Residue swaps in a minibinder against the Ehrlichia canis SsrA-binding protein

The target was the SsrA-binding protein of Ehrlichia canis, and the binder was a 66-residue minibinder.

Target sequence: MDVIIENRKVRFNYFIIQEFDAGIVLIGSEVKSLRQRKVSIAEAYVTEKNMELWLCNLHISEYNHASTKNHNPTRPRKLLLRKKQIYKISGNIKNDGFTVVPLSLYFNEKGLAKAKIVIVKGKKLHDKRETIKTRDWNREKSRVLRGN
Starting binder sequence, the first parent sequence: DKLFERMVEIAKTQEGQEALIQDFIENLKEPKYIKYISKMIDYMAAKDFDKFIETLRELMEEVKKQ

Modelled complex:
């Protein structure tokens, strides 16, 4: 196993519920850029569409001096998983309030690029509490001003 | 039960709450436990100790049922 990149923020920001290994559908120029480790993972996430999983916002830089077709650095990339795993991941996203992000990218012993993706849940609330508190106050104020 | 009371004592700090949640994630793998763990994370993030403890109690009762 040859690690390409790790998302070091995940363990600080999230509880990791479960991990999965997935294949990644790549273009040849993307593989070459990954060999040079020209990739950014920090803002990447996984979405589900039509029972397929997609790795989004993964930035793989264009391969310099390419004599072959190059790639869009941030194109969505299909993840390869068994359908049973996709059903479980989709259910956790939809029903349990979880998010899926990549933890790392690596080359396996056959030289194929793989992603370790993780089902996670955030440890801290975002500043949405301030917005909710303001809405609750405005709602109560409206009731009082109506006089009913 | 002495185990539950020890967990409540651990849960009085946020670090203790995180440790309990991490321990449950690692040791309670069945899908029926996932909803309780998710709620405990929500209540920890909301700093709602009473609901955190009530959810912990519910989880422990579910574990006892098998």
């Amino acid at each position: 196993m040859d690690v390409i990149i790790e998302n070091r923020k995940v363990r600080f920001n999230y509880f990791i519920i479960q991990e999965f290994d997935a294949g990644i559908v790549l273009i040849g120029s993307e593989v070459k850029s990954l060999r040079q480790r020209k990739v950014s993972i920090a803002e990447a996430y996984v979405t589900e569409k039509n029972m397929e999983l997609w790795l989004c916002n993964l930035h793989i830089s264009e391969y310099n001096h390419a004599s072959t077709k190059n790639h869009n650095p941030t194109r969505p990339r299909k993840l390869l998983l068994r359908k049973k795993q996709i059903y479980k991941i989709s259910g956790n996203i939809k029903n349990d309030g979880f998010t899926v992000v990549p933890l790392s990218l690596y080359f396996n012993e056959k030289g194929l690029a793989k992603a370790k993706i993780v089902i996670v849940k955030g440890k801290k609330l975002h500043d949405k509490r301030e917005t909710i508190k303001t809405r609750d106050w405005n709602r109560e104020k409206s009731r009082v001003l109506r006089g009913n | 039960d002495k185990l539950f009371e020890r967990m409540v004592e651990i849960a009085k700090t946020q670090e203790g709450q995180e440790a309990l949640i991490q321990d449950f994630i690692e040791n309670l793998k069945e899908p029926k436990y996932i909803k309780y763990i998710s709620k405990m994370i929500d209540y920890m993030a909301a700093k709602d100790f009473d609901k955190f403890i009530e959810t912990l109690r519910e989880l422990m009762e579910e574990v006892k049922k098998q």

Every structure and every outcome below was computed by a model; nothing was measured in an assay.

The first round paired I41V with A45I, both on the binder's helix 3. Versus the parent sequence, the pair was predicted to bind worse, so the parent was kept. I41 had packed on the target's F15 and K121, and V41 still did. A45 had packed on the target's K124, whereas I45 only grazed G122, K123, K124 and L125. The pose shifted, and S38 lost its side-chain hydrogen bond to the backbone of the target's D96. The site at 45 may have little room for a larger side chain, though the two swaps were not separated.

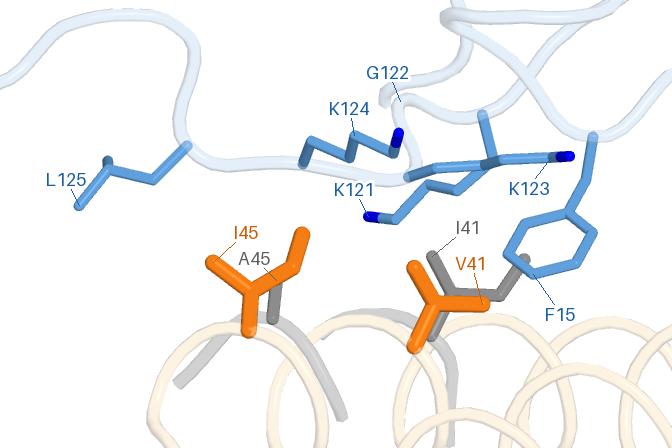
Close-up of I41V and A45I, with the old side chains in gray, the new ones in orange and the target's F15, K121, G122, K123, K124 and L125 in blue. The close-ups each come from a single predicted structure, whose polar contacts are dashed; the text follows the consensus of the predictions, so the two can differ.

The next round combined E18D on helix 2 with I41N and A45S on helix 3. Predicted target affinity, relative to the parent sequence, was far lower, and none of the three was kept. In the parent, E18 and I41 both packed on the target's F15, I41 also reached K121, and A45 lay on K124. The variant had no reliable modelled placement, so its own contacts cannot be read. One likely contributor is I41N, which puts a polar group where a hydrophobic one had met F15.

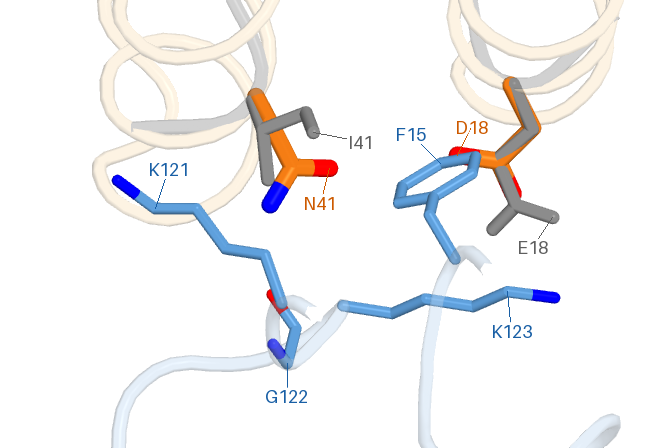
Close-up of E18D and I41N, the variant laid onto the earlier design's pose, with the target's F15, K121, G122 and K123.

E18M, I34E and M44K were then tried together. Against the parent sequence, they were predicted to leave a much poorer binder, and the parent stood. E18 had packed on the target's F15, I34 on F98, and M44 on F15 and K123. The model could not settle where the variant would sit. M44K would bring a positive charge towards the target's K123, also positive, which may have hurt; the shares of the other two swaps are unknown.

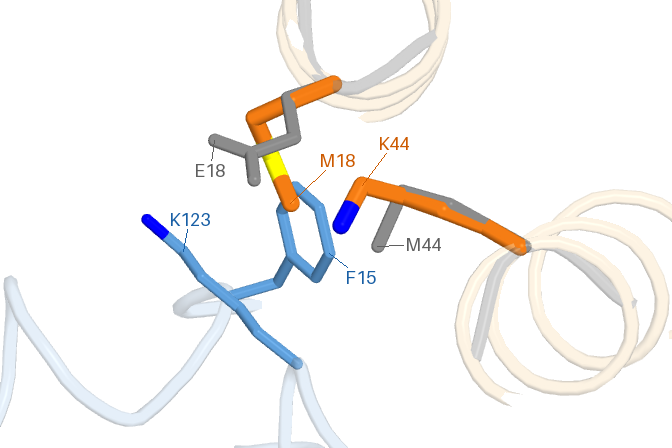
Close-up of E18M and M44K, the variant laid onto the earlier design's pose, with the target's F15 and K123.

R6K, on helix 1, was paired with S38A, on helix 3. The predicted change in binding was close to none, and the parent sequence was retained. Position 6 had no steady contact with the target before or after. S38 had bonded through its side chain to the backbone of the target's D96, formed a hydrogen bond to K121 and packed on F98. A38 could only pack, on F98 and K121, in a shifted pose. The packing that remained may have made up for the lost polar contacts.

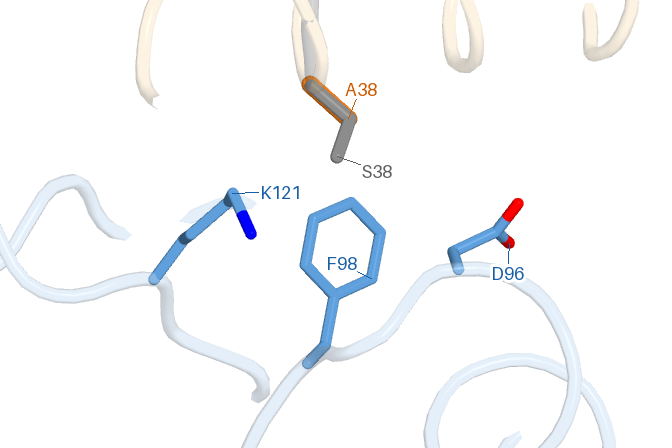
Close-up of S38A, the old binder laid onto the new pose, with the target's D96, F98 and K121.

K35R and M44F, both on helix 3, came next. Versus the parent sequence, the pair was predicted to bind better, so both swaps were carried forward. Position 35 made no steady contact with either side chain. M44 had packed on the target's F15 and K123, and F44 packed on the same two residues, while S38 gained a hydrogen bond from its own backbone to K121. The larger, aromatic side chain probably suits F15, but K35R was never tested apart from it.

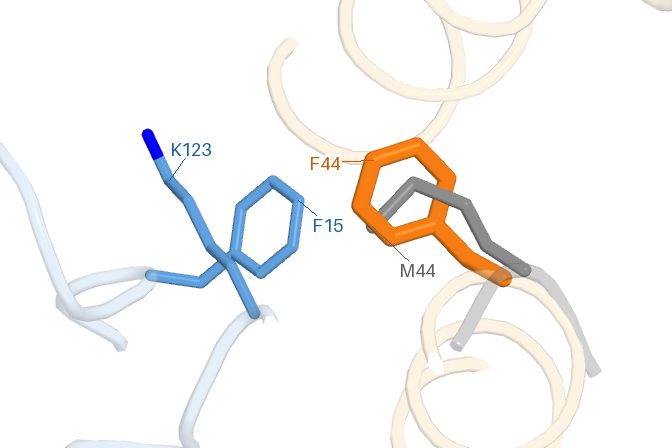
Close-up of M44F with the target's F15 and K123.

On the new parent, the round brought Q22M, R35H and S38H. Predicted target affinity was far lower than the parent's, and the swaps were dropped. Q22, on helix 2, had touched the target's F15 only lightly, and R35 had no steady contact. S38 was the busy position, bonded to D96 and K121 and packed on F98. No dependable placement emerged for the variant. Histidine is much bulkier than serine and may not have fitted at 38, but that remains a guess among three changes.

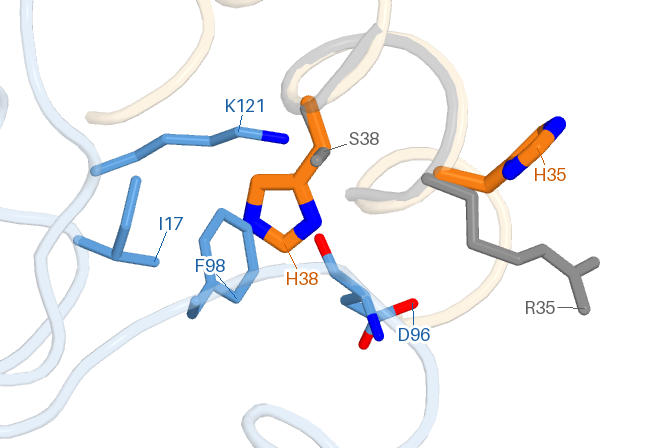
Close-up of S38H and R35H, the variant laid onto the earlier design's pose, with the target's I17, D96, F98 and K121.

I41D, A45V and A46W changed three positions on helix 3. Against the parent sequence, the trio was predicted to leave a far poorer binder, and the parent remained. I41 had packed on the target's F15 and K121, A45 on K124 and L125, and A46 had just brushed L125. The variant's position was too uncertain to show what replaced them. Aspartate could in principle attract K121, but it is a charged group set against the hydrophobic F15, which may be the larger cost.

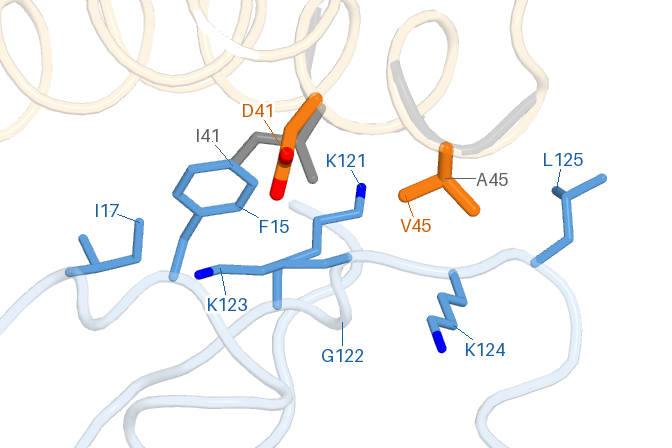
Close-up of I41D and A45V, the variant laid onto the earlier design's pose, with the target's F15, I17, K121, G122, K123, K124 and L125.

I34F, S38Y and D42S also fell on helix 3. The predicted change in binding was a large decrease, and none was adopted. I34 had packed on the target's F98, but F34 held no steady contact. Y38 kept the packing on F98 and lost the hydrogen bonds to D96 and K121. D42 had formed a salt bridge with K121, and S42 touched nothing steadily. Serine carries no charge to pair with the lysine, a probable part of the loss, although the whole pose also moved.

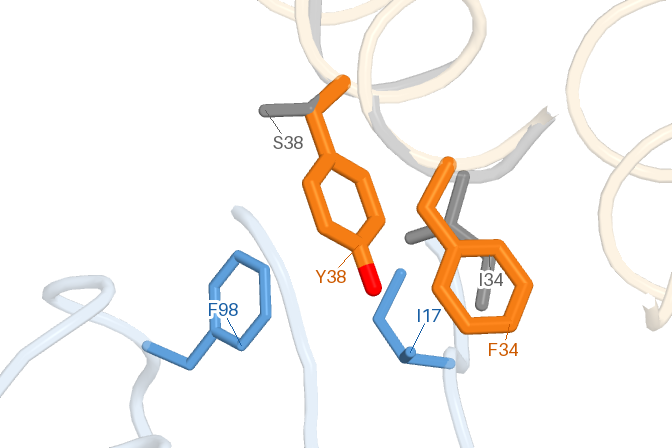
Close-up of S38Y and I34F, the old binder laid onto the new pose, with the target's I17 and F98.

I41V returned, this time with D42N and A45M. Versus the parent sequence, the combination was predicted to bind far worse, and the parent was left as it was. I41 had packed on the target's F15 and K121, D42 had paired with K121, and A45 had rested on K124 and L125. The modelled arrangement was too unsure to give new contacts. Asparagine is close to aspartate in size but neutral, so losing the charge opposite K121 is a reasonable suspect.

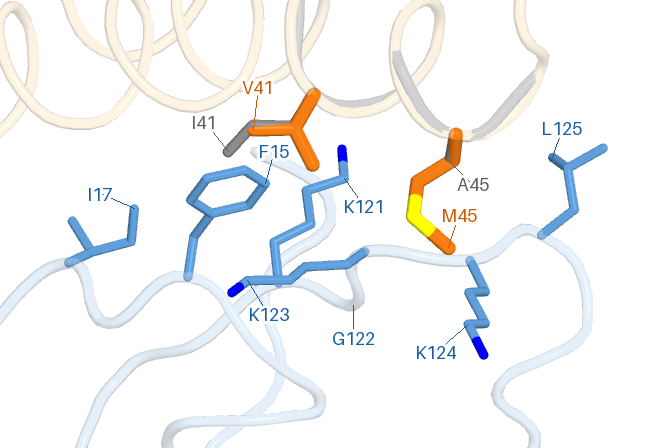
Close-up of I41V and A45M, the variant laid onto the earlier design's pose, with the target's F15, I17, K121, G122, K123, K124 and L125.

S38A was tried again, now beside I41A. Predicted target affinity was lower than that of the parent sequence, and both swaps were set aside. A38 kept its packing on the target's F98 but lost the hydrogen bonds to D96 and K121. A41 still packed on F15 and K121, and in the shifted pose D42 packed on K121 as well. Alanine offers less hydrophobic surface than isoleucine, which may explain part of the drop; the round cannot divide it between the two positions.

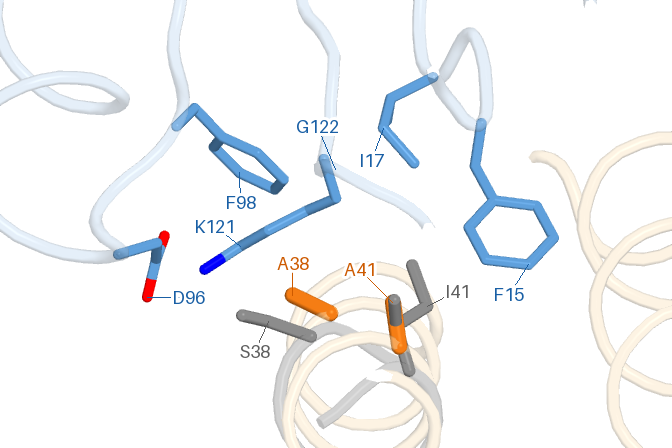
Close-up of I41A and S38A with the target's F15, I17, D96, F98, K121 and G122.

E18D, on helix 2, was joined with I34P, on helix 3. Against the parent sequence, the pair was predicted to leave a far poorer binder, and it was not kept. By this stage E18 both packed on the target's F15 and K123 and made a salt bridge with K123, while I34 packed on F98. The variant could not be placed with any certainty. Proline is smaller than isoleucine and may have covered F98 less well, but the contacts cannot confirm it.

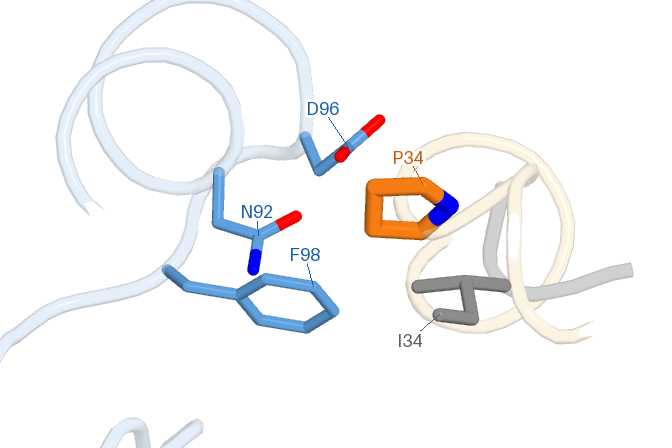
Close-up of I34P, the variant laid onto the earlier design's pose, with the target's N92, D96 and F98.

I25L, I34L and A45K made up the following round. The predicted change in binding was a large decrease, and the parent sequence was retained. L25 kept its packing on the target's F15 and I17, and L34 packed on F98 and also reached I17. K45 packed on G122, K123 and K124. Elsewhere S38 lost its bond to D96 and its packing on F98, and F44 let go of K123. The new lysine sat among target lysines, and that like charge may have disturbed the neighboring contacts.

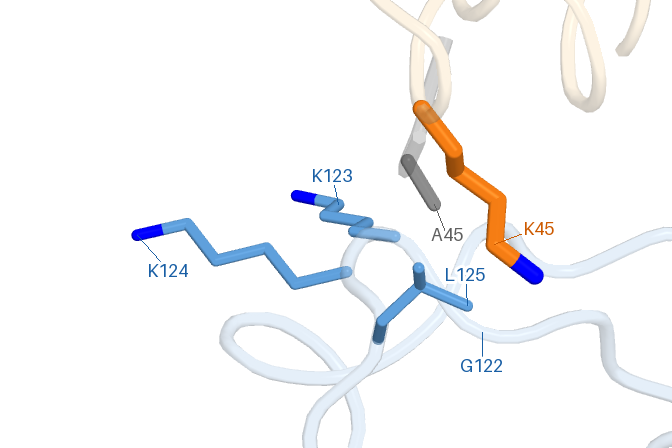
Close-up of A45K with the target's G122, K123, K124 and L125.

S38P and A45S were tried together on helix 3. Versus the parent sequence, they were predicted to bind far worse, so neither advanced. P38 packed on the target's F98 and K121 but had none of the hydrogen bonds S38 had made. S45 gained a side-chain hydrogen bond to the backbone of K123 and still packed on K124 and L125. The pose shifted and I34 came away from F98. Proline generally fits poorly within a helix, a likely reason the gain at 45 did not rescue the design.

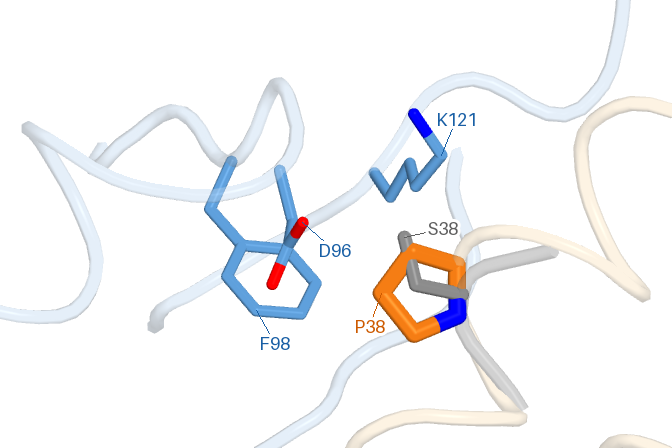
Close-up of S38P, the old binder laid onto the new pose, with the target's D96, F98 and K121.

E18Y, I25F and I34Q spanned helices 2 and 3. Predicted target affinity fell far below that of the parent sequence, which was kept. E18 had packed on the target's F15 and K123 and paired with K123, I25 had packed on F15 and I17, and I34 had packed on F98. With no trustworthy placement, the fate of each contact is unknown. Tyrosine has no negative charge to offer K123, which may account for some of the loss.

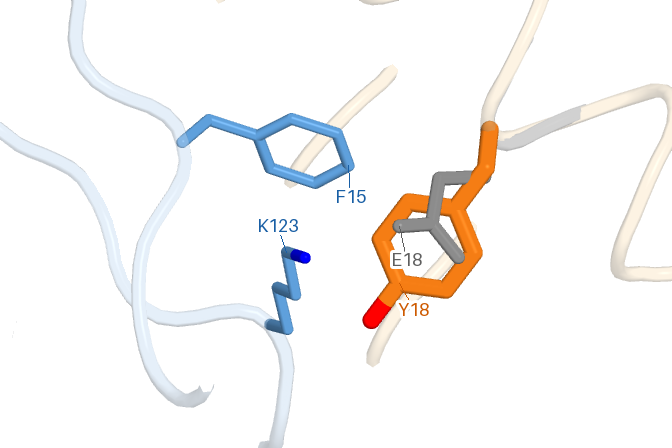
Close-up of E18Y, the variant laid onto the earlier design's pose, with the target's F15 and K123.

I21L and I25F, on helix 2, were combined with D42G, on helix 3. Against the parent sequence, the three were predicted to leave a far poorer binder, and all were discarded. I21 had packed on the target's F15, I25 on F15 and I17, and D42 had held its salt bridge with K121. The model again gave no firm position to compare. Glycine has no side chain with which to pair with K121, so that loss probably counted, alongside whatever the helix 2 changes did.

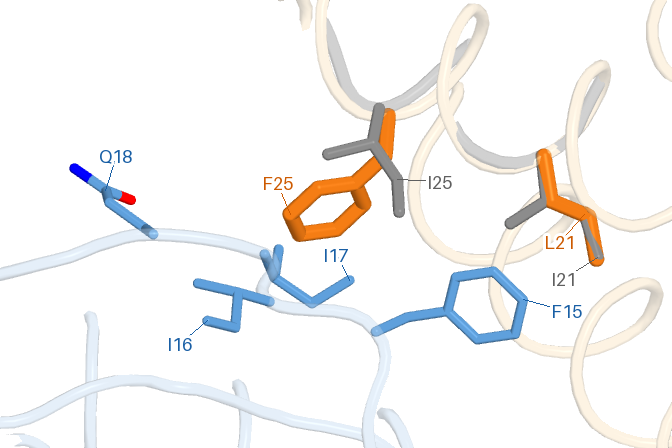
Close-up of I25F and I21L, the variant laid onto the earlier design's pose, with the target's F15, I16, I17 and Q18.

E18D, R35L and F44M formed another trio. The predicted change in binding was a decrease, and the parent sequence stayed in place. D18 kept the salt bridge with the target's K123 and the packing on F15, but no longer packed on K123. Position 35 remained without steady contact. M44 held F15 and lost K123. S38 exchanged its backbone hydrogen bond to K121 for packing in a shifted pose. Both contact-making swaps shortened or slimmed the side chain, which may explain the thinner cover over K123.

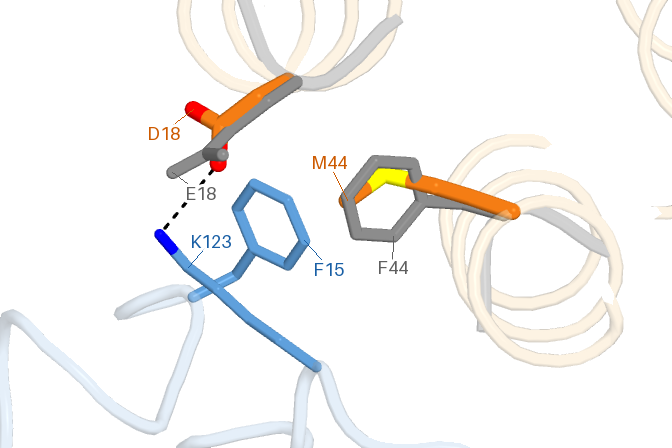
Close-up of E18D and F44M, the old binder laid onto the new pose, with the target's F15 and K123.

Q14R and Q22N, on helix 2, were joined by Y33H, on helix 3. Versus the parent sequence, the set was predicted to bind better, and all three swaps were carried forward. Positions 14 and 33 had no steady contact before or after. Q22 had only skimmed the target's F15, while N22 packed on it in a shifted pose. The shorter side chain may sit better there, but the contacts cannot show whether Q14R or Y33H also helped.

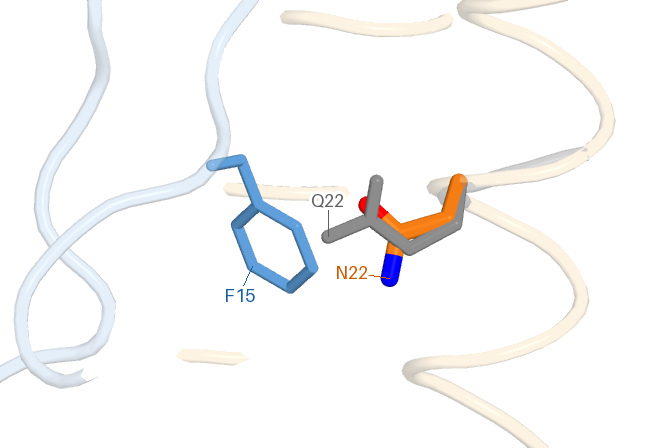
Close-up of Q22N, the old binder laid onto the new pose, with the target's F15.

L3M, on helix 1, and I34T, on helix 3, were made on this newer parent. Predicted target affinity was far lower, and both were rejected. L3 had packed on the target's V144 and L145, and M3 kept no steady contact. I34 had packed on F98, and T34 lost it as the pose shifted. Threonine is smaller and more polar than isoleucine, so it probably suits F98 less; the share owed to position 3 is unresolved.

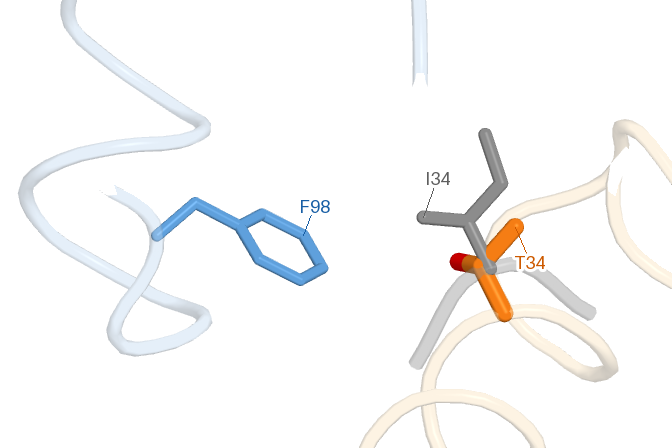
Close-up of I34T with the target's F98.

E18K and A19P were neighboring swaps on helix 2. Against the parent sequence, they were predicted to leave a far poorer binder, and the parent was unchanged. K18 still packed on the target's F15 but lost both the packing on K123 and the salt bridge with it. A19 had packed on W137, and P19 made no steady contact. S38 also lost its backbone hydrogen bond to K121. Lysine facing K123 sets like charges together, a probable part of the cost.

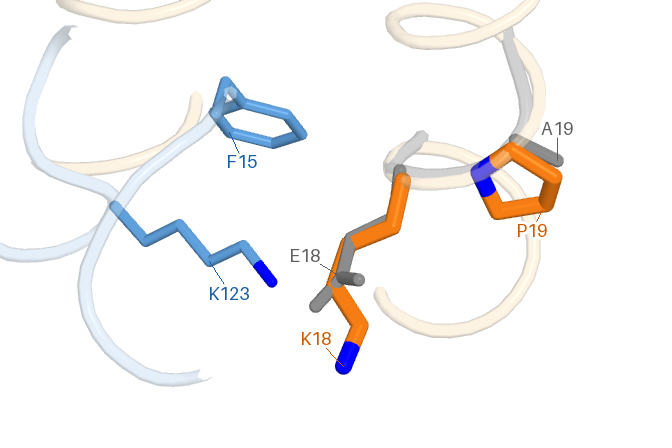
Close-up of E18K and A19P, the old binder laid onto the new pose, with the target's F15 and K123.

The best design overall was therefore the parent sequence carrying Q14R, Q22N, Y33H, K35R and M44F, predicted to bind far better than the starting binder.

Final binder sequence: DKLFERMVEIAKTREGQEALINDFIENLKEPKHIRYISKMIDYFAAKDFDKFIETLRELMEEVKKQ

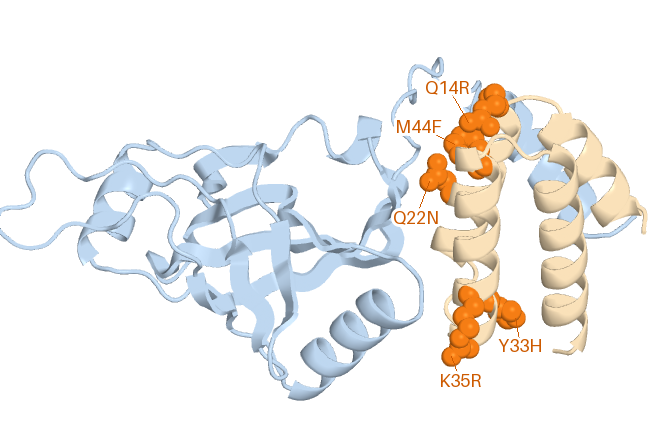
The whole final complex, with the target in pale blue, the binder in pale orange and the side chains that differ from the start as orange spheres.

The predictions favor a binder that covers the target's F15 with hydrophobic side chains and answers its lysines with acids. I21, I25, I41 and F44 all packed on F15 in the final design. At 41, valine, alanine, asparagine and aspartate all appeared in losing combinations, which favors keeping isoleucine. At 44, phenylalanine came with a gain, while lysine and a return to methionine came with losses. I34 packed on F98, and every replacement tried there, whether polar, aromatic, smaller or merely leucine, came with a large predicted loss, though never alone.

For charge, the predictions favor D42 opposite K121 and E18 opposite K123. Neutral replacements at 42 and neutral or positive ones at 18 all accompanied large losses. Aspartate at 18 could keep the salt bridge, yet never featured in a gain. Position 38 favors a small side chain: serine made the most contacts, alanine was about level in one round and part of a loss in another, and histidine, tyrosine and proline accompanied large losses. Position 45 is best left as alanine, since larger residues and serine all came in losing sets.

Away from that center, L3 on V144 and L145, and I10, A19 and L20 on W137, extended the final interface, with D23 pairing with K141. The predictions advise against adding positive charge near K123 and K124, placing proline at contact positions, or trimming the hydrophobic residues over F15 and F98. Because most swaps were tested in groups, these are preferences for a position, not measured effects of single residues.